# Minibinder substitutions against a GNAT family acetyltransferase

The target is a GNAT family acetyltransferase from Limosilactobacillus.

Target sequence: MPIFYPGILATKGGPKMIRKMHPDDLDTIMEIWLVGNLDAHAFIGAQYWRDQLPAVRTAIQAATVYCYLLPNGTIAGFVGLTGDYLAGLFVARQYRQQGIGGQLLTFVQRRSQKLALDAYRQNQRAVSFYQRHGFTISQQDQASVHLIWAAPE

Starting binder sequence: MKKVSEEERKKIEMLIKAFRANPSVKKEDVDKLEKALKENAPKEEIMKLLRKLIKLVQGGGPILAAV

Predicted structure:
């Protein structure tokens, strides 16, 4: 009995799921992206993030994006990939600290041979989160760290 | 040497247009990416150039549960 998936066998195709982004999801994804960066990276300034919106919108449309859906269909978070580069992993504020970020990350790790990302040094919670999931720091500078991960043999 | 697919090429072309319109992105960095794409450079080279630009606009790292 797969005891660690309570209700999963009864929810085949079930109440929570990870799926690729649909075009209709884009506005919701953009809101999660913007609010997430304003919350975590306020040291950079709000206008900077607002200035990036047009380019980020195009980048999300061009990326491979997976969404975490709650049972009621609400998008609680997403992860975006450009090739092997993890461009973003976001969980909407009200759904944080429920393991959603880890589930999104594990989902893409299972489908990848290697991943890389950059995180601000000041965002120690994110750096620690990735390190707990097997990422290691390969380079760093004053502002950021480059983290890498490879699938086990 | 692995090359970008036609689907990937179209996506990168969309990104080039968006980066050119972004005042935070240097023209010469976009030019390098565009040249590499037009010359069908190895995928690794194209993705390295692309990641540099994505890092500039995306700001790195996600907002995860603050644990």
């Amino acid at each position: 009995m797969p005891i660690f998936y309570p209700g999963i066998l009864a929810t085949k195709g079930g109440p929570k799921m990870i799926r690729k982004m649909h075009p209709d999801d884009l506005d919701t994804i953009m809101e999660i992206w913007l609010v997430g960066n304003l919350d975590a990276h306020a040291f950079i300034g709000a206008q900077y993030w607002r200035d990036q919106l047009p380019a980020v919108r195009t980048a999300i449309q061009a990326a491979t994006v997976y969404c975490y859906l709650l049972p009621n269909g609400t998008i609680a978070g997403f992860v975006g990939l450009t090739g092997d580069y993890l461009a973003g992993l976001f969980v909407a504020r009200q759904y944080r600290q429920q393991g959603i970020g880890g589930q999104l990350l594990t989902f893409v790790q299972r489908r990848s041979q290697k991943l890389a990302l950059d995180a601000y040094r000041q965002n120690q919670r994110a750096v620690s989160f990735y390190q707990r999931h097997g990422f290691t720091i390969s380079q760093q500078d004053q502002a950021s760290v480059h983290l890498i991960w490879a699938a086990p043999e | 040497m692995k090359k970008v697919s036609e689907e990937e090429r179209k996506k990168i072309e969309m990104l080039i247009k968006a980066f050119r319109a972004n005042p935070s992105v240097k023209k010469e960095d976009v030019d390098k990416l565009e040249k590499a794409l037009k010359e069908n450079a190895p995928k690794e080279e194209i993705m390295k150039l692309l990641r540099k630009l994505i890092k500039l606009v995306q700001g790195g790292g996600p907002i995860l549960a603050a644990v």

Every structure and binding outcome here is a computed prediction, not a measurement.

## Trial 1: Gln58 to Glu and Pro62 to Glu

The starting binder, the first template, takes glutamate at two positions. Gln58, in helix 3, rests against target Ala87 and hydrogen-bonds to its backbone, while Pro62, in the C-terminal tail, grazes target Leu89, Phe90 and Asn123.

In this variant, predicted recognition of the target is far poorer than in the template. No reliable complex emerges. Burying negative charge may be costly here, though either substitution could be responsible.

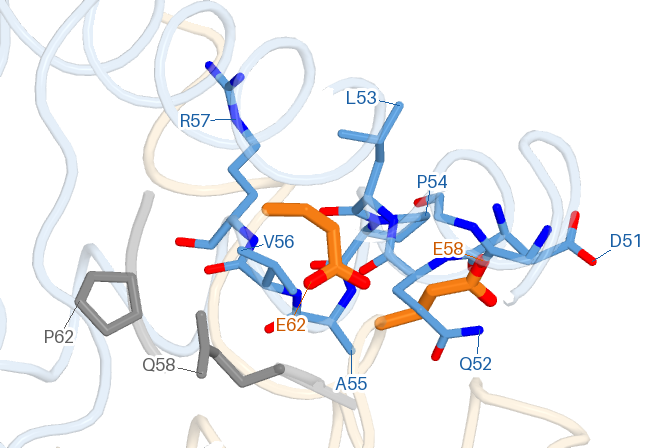
Gln58 to Glu and Pro62 to Glu, laid onto the template's pose, with old side chains gray, new ones orange and target residues, including Trp49, Gln52 and Val56, blue. These views use one predicted model apiece and draw its polar contacts as dashes; only those that persist from model to model count as bonds in the text.

## Trial 2: Asn22 to Trp

Tryptophan replaces binder Asn22, a loop residue that hydrogen-bonds to target Gln52 and touches Ala55.

The predicted effect on binding is detrimental. The binder's placement becomes uncertain, perhaps because this site suits a small polar group better than a bulky ring.

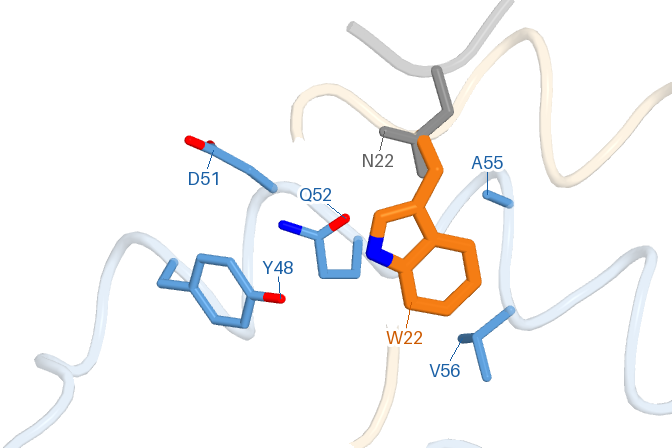
Asn22 to Trp, with target Tyr48, Gln52 and Ala55.

## Trial 3: Leu15 to Phe

Binder Leu15, in helix 1, lies against a target helix at Thr58, Ala59 and Ala62.

After its substitution with phenylalanine, the binder is expected to bind far more loosely. No dependable pose is found. The close fit between the helices probably cannot accommodate a rigid aromatic ring.

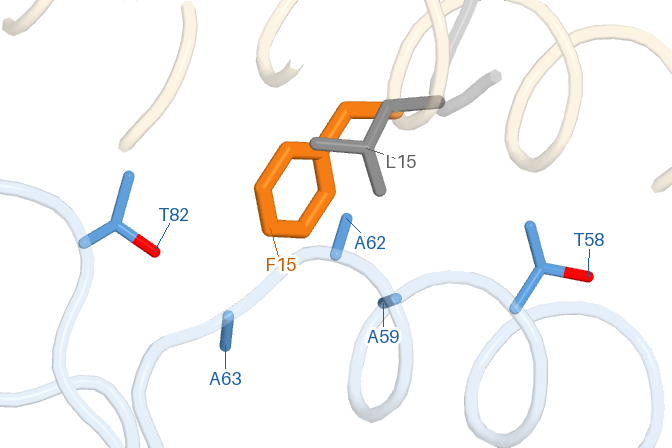
Leu15 to Phe, with target Thr58, Ala59 and Ala62.

## Trial 4: Leu64 to Glu

Leu64, in the binder's tail, contacts target Leu89, Phe129 and Tyr130, and becomes glutamate.

In predicted binding, the variant is essentially unchanged, and the template keeps leucine. Glu64 meets target Ala126 instead, and binder Leu56 loses its backbone hydrogen bond to target Tyr48. The tail appears adaptable enough to give up these hydrophobic contacts cheaply.

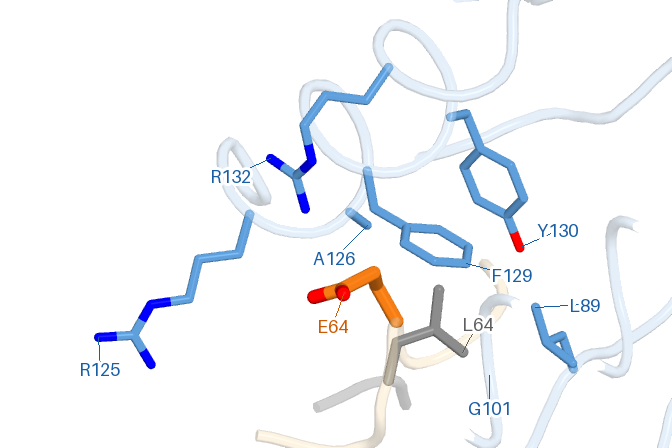
Leu64 to Glu, with target Leu89, Ala126, Phe129 and Tyr130.

## Trial 5: Leu56 to Ile and Ile63 to Ala

Binder Leu56, in helix 3, hydrogen-bonds through its backbone to target Tyr48. Ile63, in the tail, pairs backbone to backbone with target Leu89 and leans on Phe90.

With Ile56 and Ala63 in place, predicted binding is stronger, and this variant becomes the template. Ile56 keeps the backbone bond, while Ala63 loses its own and sits against target Gly36, Asn37 and Phe90. Binder Gly60 gains hydrogen bonds to the backbone of target Ala119 and Tyr120. A resettled tail may explain the gain, but neither substitution is tested alone.

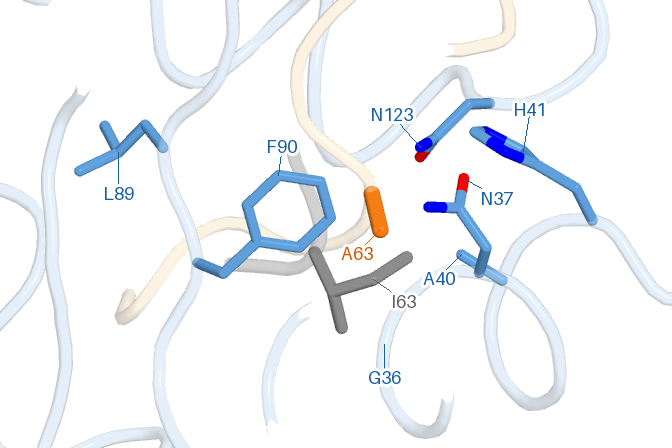
Ile63 to Ala, with target Gly36, Asn37, Leu89 and Phe90.

## Trial 6: Ile56 to Asn and Val57 to Tyr

Asparagine replaces binder Ile56, whose backbone bonds to target Tyr48, and tyrosine replaces its helix 3 neighbor Val57, which contacts target Ala55 and Val56.

Predicted recognition of the target is far poorer than in the template. The complex cannot be modelled confidently. Tyrosine may crowd the target helix, or asparagine may destabilize the binder's own.

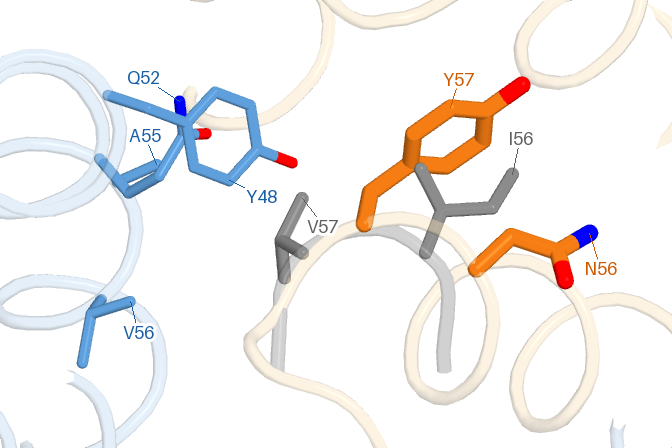
Ile56 to Asn and Val57 to Tyr, with target Tyr48, Ala55 and Val56.

## Trial 7: Arg51 to Ala and Ala66 to Gln

Binder Arg51, in helix 3, lies against target Tyr85, and Ala66, near the tail's end, touches target Val91.

The computed effect of changing them to alanine and glutamine is strongly detrimental. No clear binding mode remains. Lost packing against the tyrosine and crowding at the tail are both plausible causes.

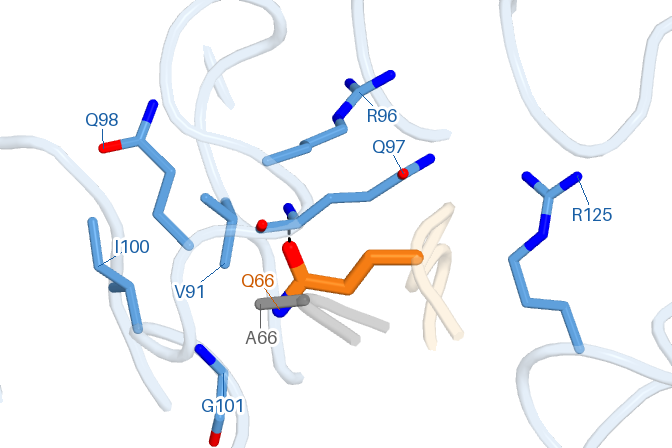
Ala66 to Gln, with target Val91, Arg96 and Gln97.

## Trial 8: Met47 to Ala and Val57 to Ala

In binder helix 3, Met47 contacts target Thr82, and Val57 contacts target Ala55 and Val56.

After both are shortened to alanine, the binder is predicted to bind much more loosely. It finds no convincing position, suggesting that at least one of these nonpolar side chains helps seat the helix.

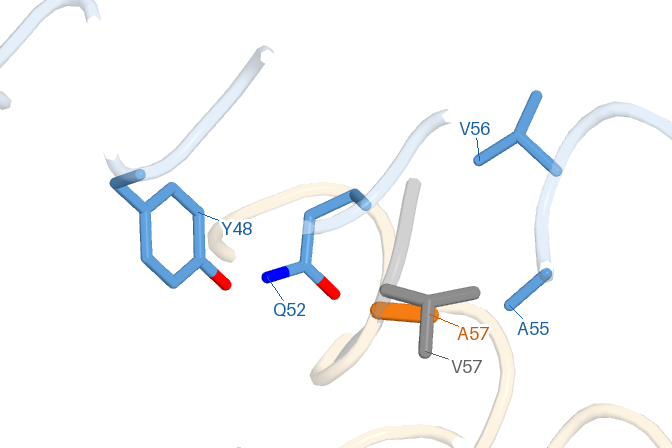
Val57 to Ala, with target Gln52, Ala55 and Val56.

## Trial 9: Asn22 to Met and Ser24 to Thr

Binder loop residues Asn22 and Ser24 become methionine and threonine. Both originals hydrogen-bond to target Gln52, and Asn22 also touches target Ala55.

In predicted binding, the variant is severely impaired, and its pose is unresolved. Methionine cannot reproduce an amide's hydrogen bonding, a possible cause, though threonine's extra methyl may also interfere.

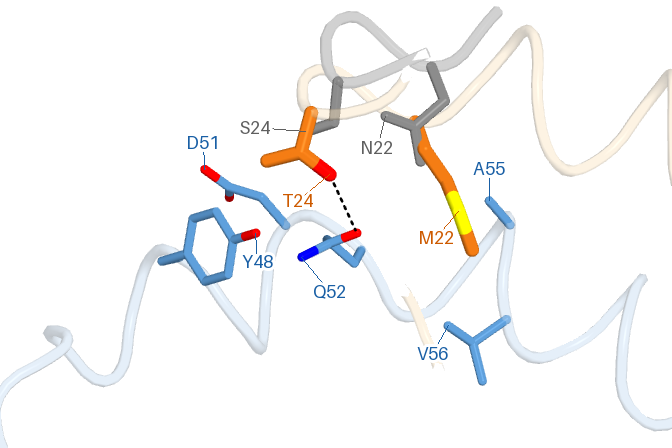
Asn22 to Met and Ser24 to Thr, with target Tyr48, Gln52 and Ala55.

## Trial 10: Met47 to Gln and Pro62 to Ile

Binder Met47 rests on target Thr82, and in this template the tail's Pro62 sits against target Leu89 and Tyr130.

With Gln47 and Ile62 in place, modelled binding is weaker than for the template. Gln47 only brushes target Gly83, Ile62 makes glancing contacts around target Leu89 and Tyr130, and binder Gly60 loses its bond to target Tyr120. Looser packing at either site could account for the decline.

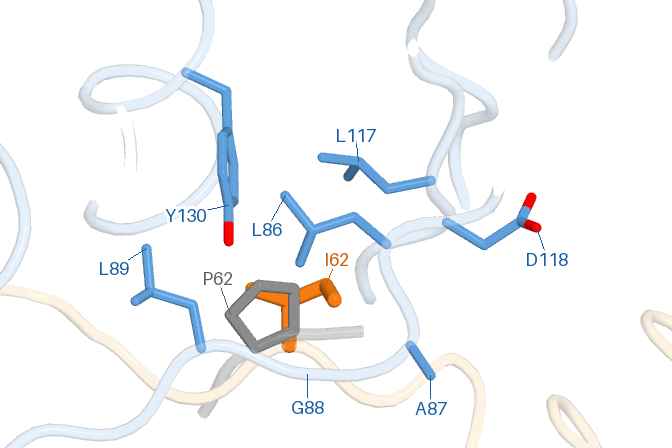
Pro62 to Ile, with target Gly88, Leu89, Asp118 and Tyr130.

## Trial 11: Gly59 to Ile

Isoleucine replaces binder Gly59, which follows helix 3 and hydrogen-bonds through its backbone to target Tyr120.

In this variant, predicted recognition is far poorer than in the template. No trustworthy complex results. The exit from the helix probably needs glycine's backbone freedom or has no room for a branched side chain.

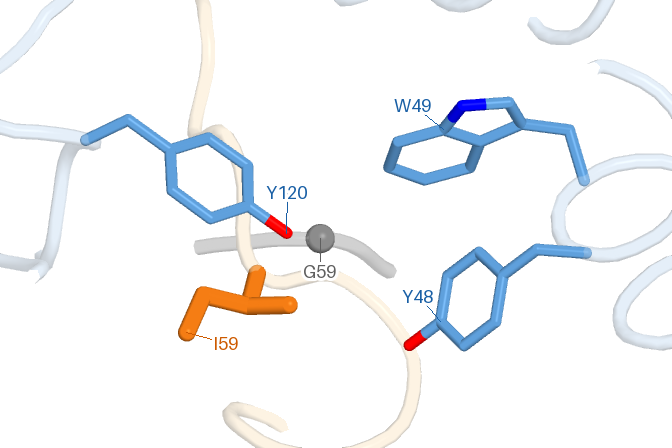
Gly59 to Ile, with target Tyr48, Trp49 and Tyr120.

## Trial 12: Lys55 to Tyr

Binder Lys55, in helix 3, lies against target Asp118, forms a salt bridge with it and hydrogen-bonds to target Ser144.

The predicted effect of substituting tyrosine is favorable, and the variant becomes the template. Tyr55 spreads across target Asp118, Ala119, Tyr120 and Ser144, retaining a hydrogen bond to the serine. The ring's broader packing seems to outweigh losing both the salt bridge and the backbone bonds from binder Gly59 and Gly60.

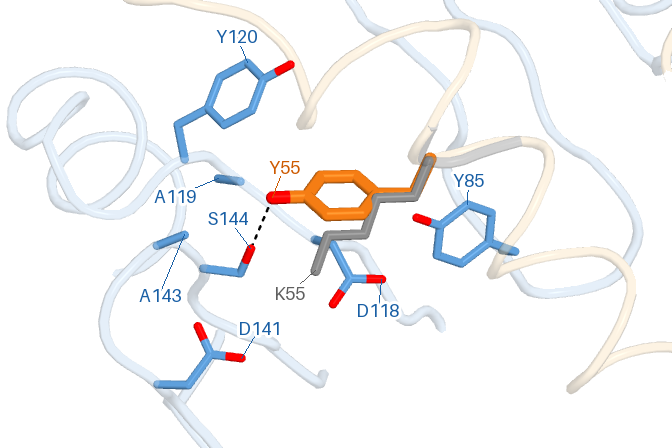
Lys55 to Tyr, with target Asp118, Ala119, Tyr120 and Ser144.

## Trial 13: Leu15 to Ala and Tyr55 to Phe

Alanine replaces binder Leu15, which contacts target Thr58, Ala59 and Ala62. Phenylalanine replaces binder Tyr55, which covers target Asp118 through Tyr120 and bonds to Ser144.

After these substitutions, the binder is expected to bind far more loosely. It cannot be placed with confidence. Alanine removes much of a hydrophobic side chain and phenylalanine removes a hydroxyl, and either loss could matter.

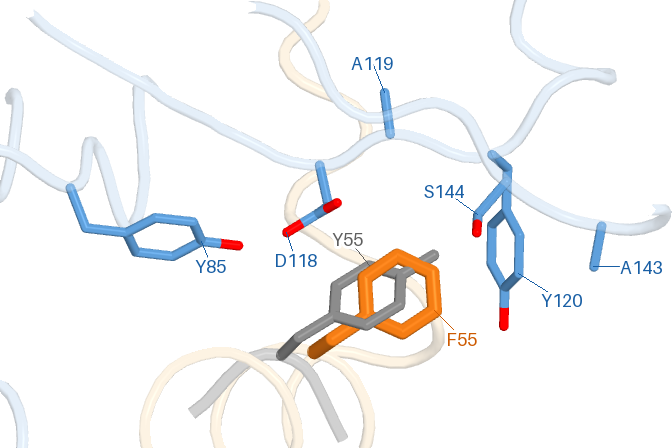
Tyr55 to Phe, with target Asp118, Tyr120 and Ser144.

## Trial 14: Gln58 to Met and Pro62 to Ser

Binder Gln58 now only skims a largely hydrophobic patch that includes target Trp33, Trp49, Val56 and Ile60, while binder Pro62 contacts target Leu89 and Tyr130. They become methionine and serine.

In predicted binding, the variant is improved, and it becomes the template. Met58 nestles against target Trp33 and Val56, its backbone hydrogen-bonding to Trp33 and Asn37. The backbones of binder Ser62 and Gly61 bond to target Asn123 and Tyr130, respectively, although binder Tyr55 loses its packing against target Tyr120. Methionine plausibly suits the nonpolar patch and serine may free the tail, but their contributions are not separated.

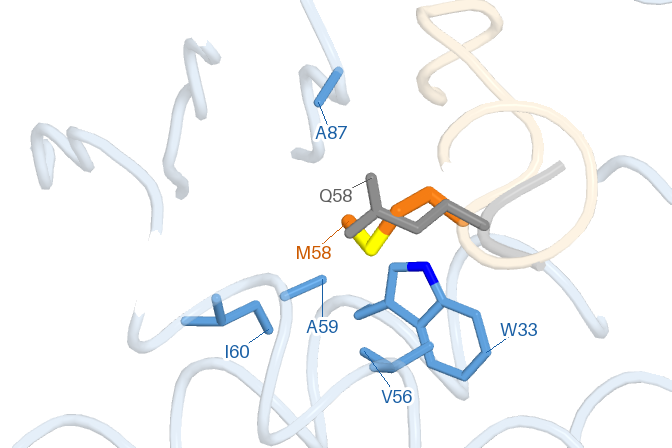
Gln58 to Met, with target Trp33, Val56, Ile60 and Ala87.

## Trial 15: Lys11 to Ala and Leu15 to Val

In binder helix 1, Lys11 contacts target Ala62, and Leu15 contacts target Thr58, Ala59 and Ala62.

With Ala11 and Val15 in place, predicted binding is far weaker than for the template. Both shorter side chains scarcely reach their partners. Binder Phe19 gains contact with target Ala55 and Ala59, and binder Tyr55 regains target Tyr120 but loses its bond to Ser144. Binder Val57 and Met58 lose packing against target Val56 and Trp33, respectively. Shortening these side chains may shift the binder enough to disturb helix 3.

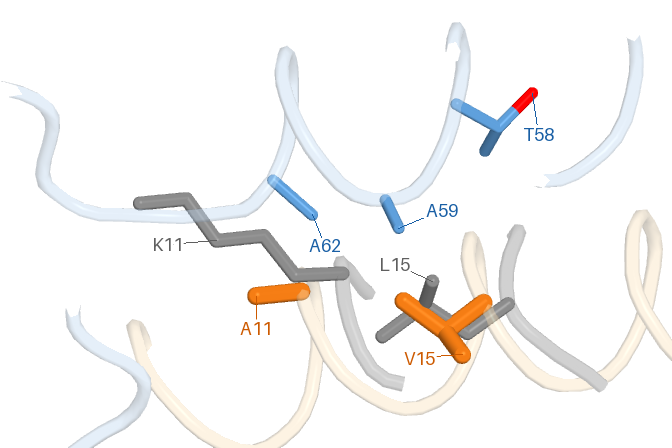
Lys11 to Ala and Leu15 to Val, with target Thr58, Ala59 and Ala62.

## Trial 16: Asn22 to Ser and Tyr55 to Ala

Serine replaces binder Asn22, which hydrogen-bonds to target Gln52. Alanine replaces binder Tyr55, which covers target Asp118 and Ala119 and bonds to Ser144.

Computed recognition of the target is far poorer than in the template. Ser22 preserves the bond to target Gln52, whereas binder Ala55 makes only faint contact with target Tyr85 and Asp118. The missing tyrosine is the likelier cause, though the trial does not isolate it.

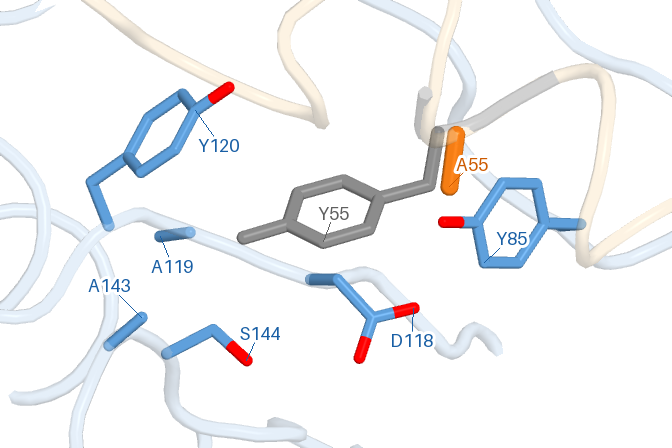
Tyr55 to Ala, with target Tyr85, Asp118 and Ser144.

## Trial 17: Ala63 to Gly

Ala63, in the binder's tail, touches target Leu89 and Phe90.

After its substitution with glycine, the binder is predicted to bind about as before, and the template keeps alanine. Gly63 pairs with the backbone of target Leu89, while binder Leu64 loses contact with target Ala40. The hydrogen bond may offset the lost packing.

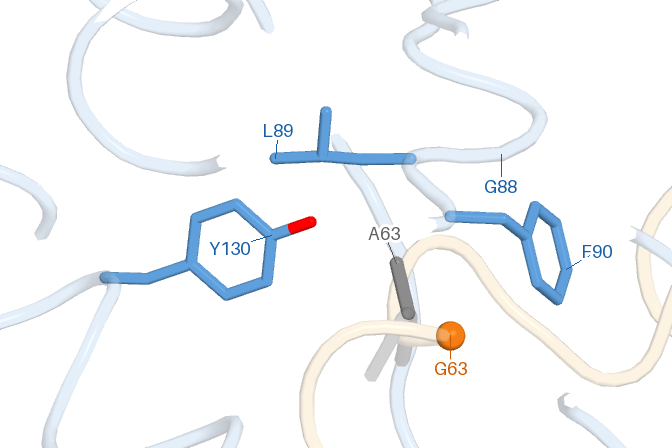
Ala63 to Gly, with target Gly88, Leu89 and Phe90.

## The final template

The best design is the trial 14 variant, predicted to bind far better than the start. It carries Lys55 to Tyr, Leu56 to Ile, Gln58 to Met, Pro62 to Ser and Ile63 to Ala.

Final binder sequence: MKKVSEEERKKIEMLIKAFRANPSVKKEDVDKLEKALKENAPKEEIMKLLRKLIYIVMGGGSALAAV

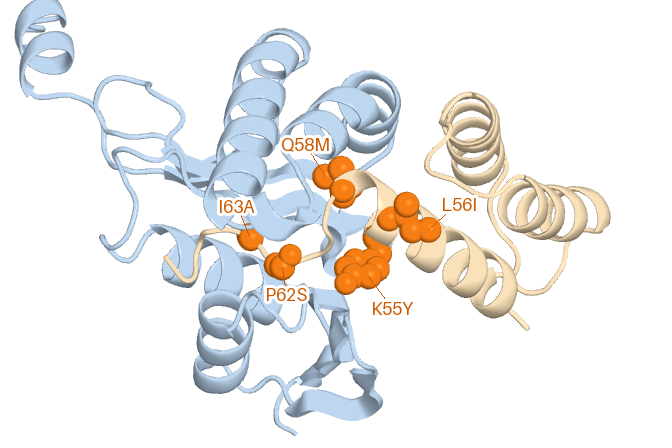
The whole final complex, with the target pale blue, the binder pale orange and side chains that differ from the start as orange spheres.

## What the predictions favor

Binder helix 3 carries much of the modelled interface. The predictions favor tyrosine at position 55, packing across target Asp118 and Ala119 and hydrogen-bonding to Ser144. This is the only gain traced to a single substitution. Paired trials support a flexible nonpolar side chain at 58, facing target Trp33 and Val56, and argue for retaining binder Met47, Arg51 and the compact Val57.

On binder helix 1, the preference is for leucine at 15, against target Thr58, Ala59 and Ala62. Phenylalanine fares much worse alone, as do alanine and valine in paired substitutions. Binder positions 22 and 24 appear to suit small polar side chains that can bond to target Gln52.

In the binder's tail, the predictions favor glycine at 59 and small residues at 62 and 63, while position 64 tolerates glutamate in the starting design. They argue against bulk at binder positions 15, 22 and 59, against placing glutamates at 58 and 62 together, and against trimming the side chains that seat either helix on the target.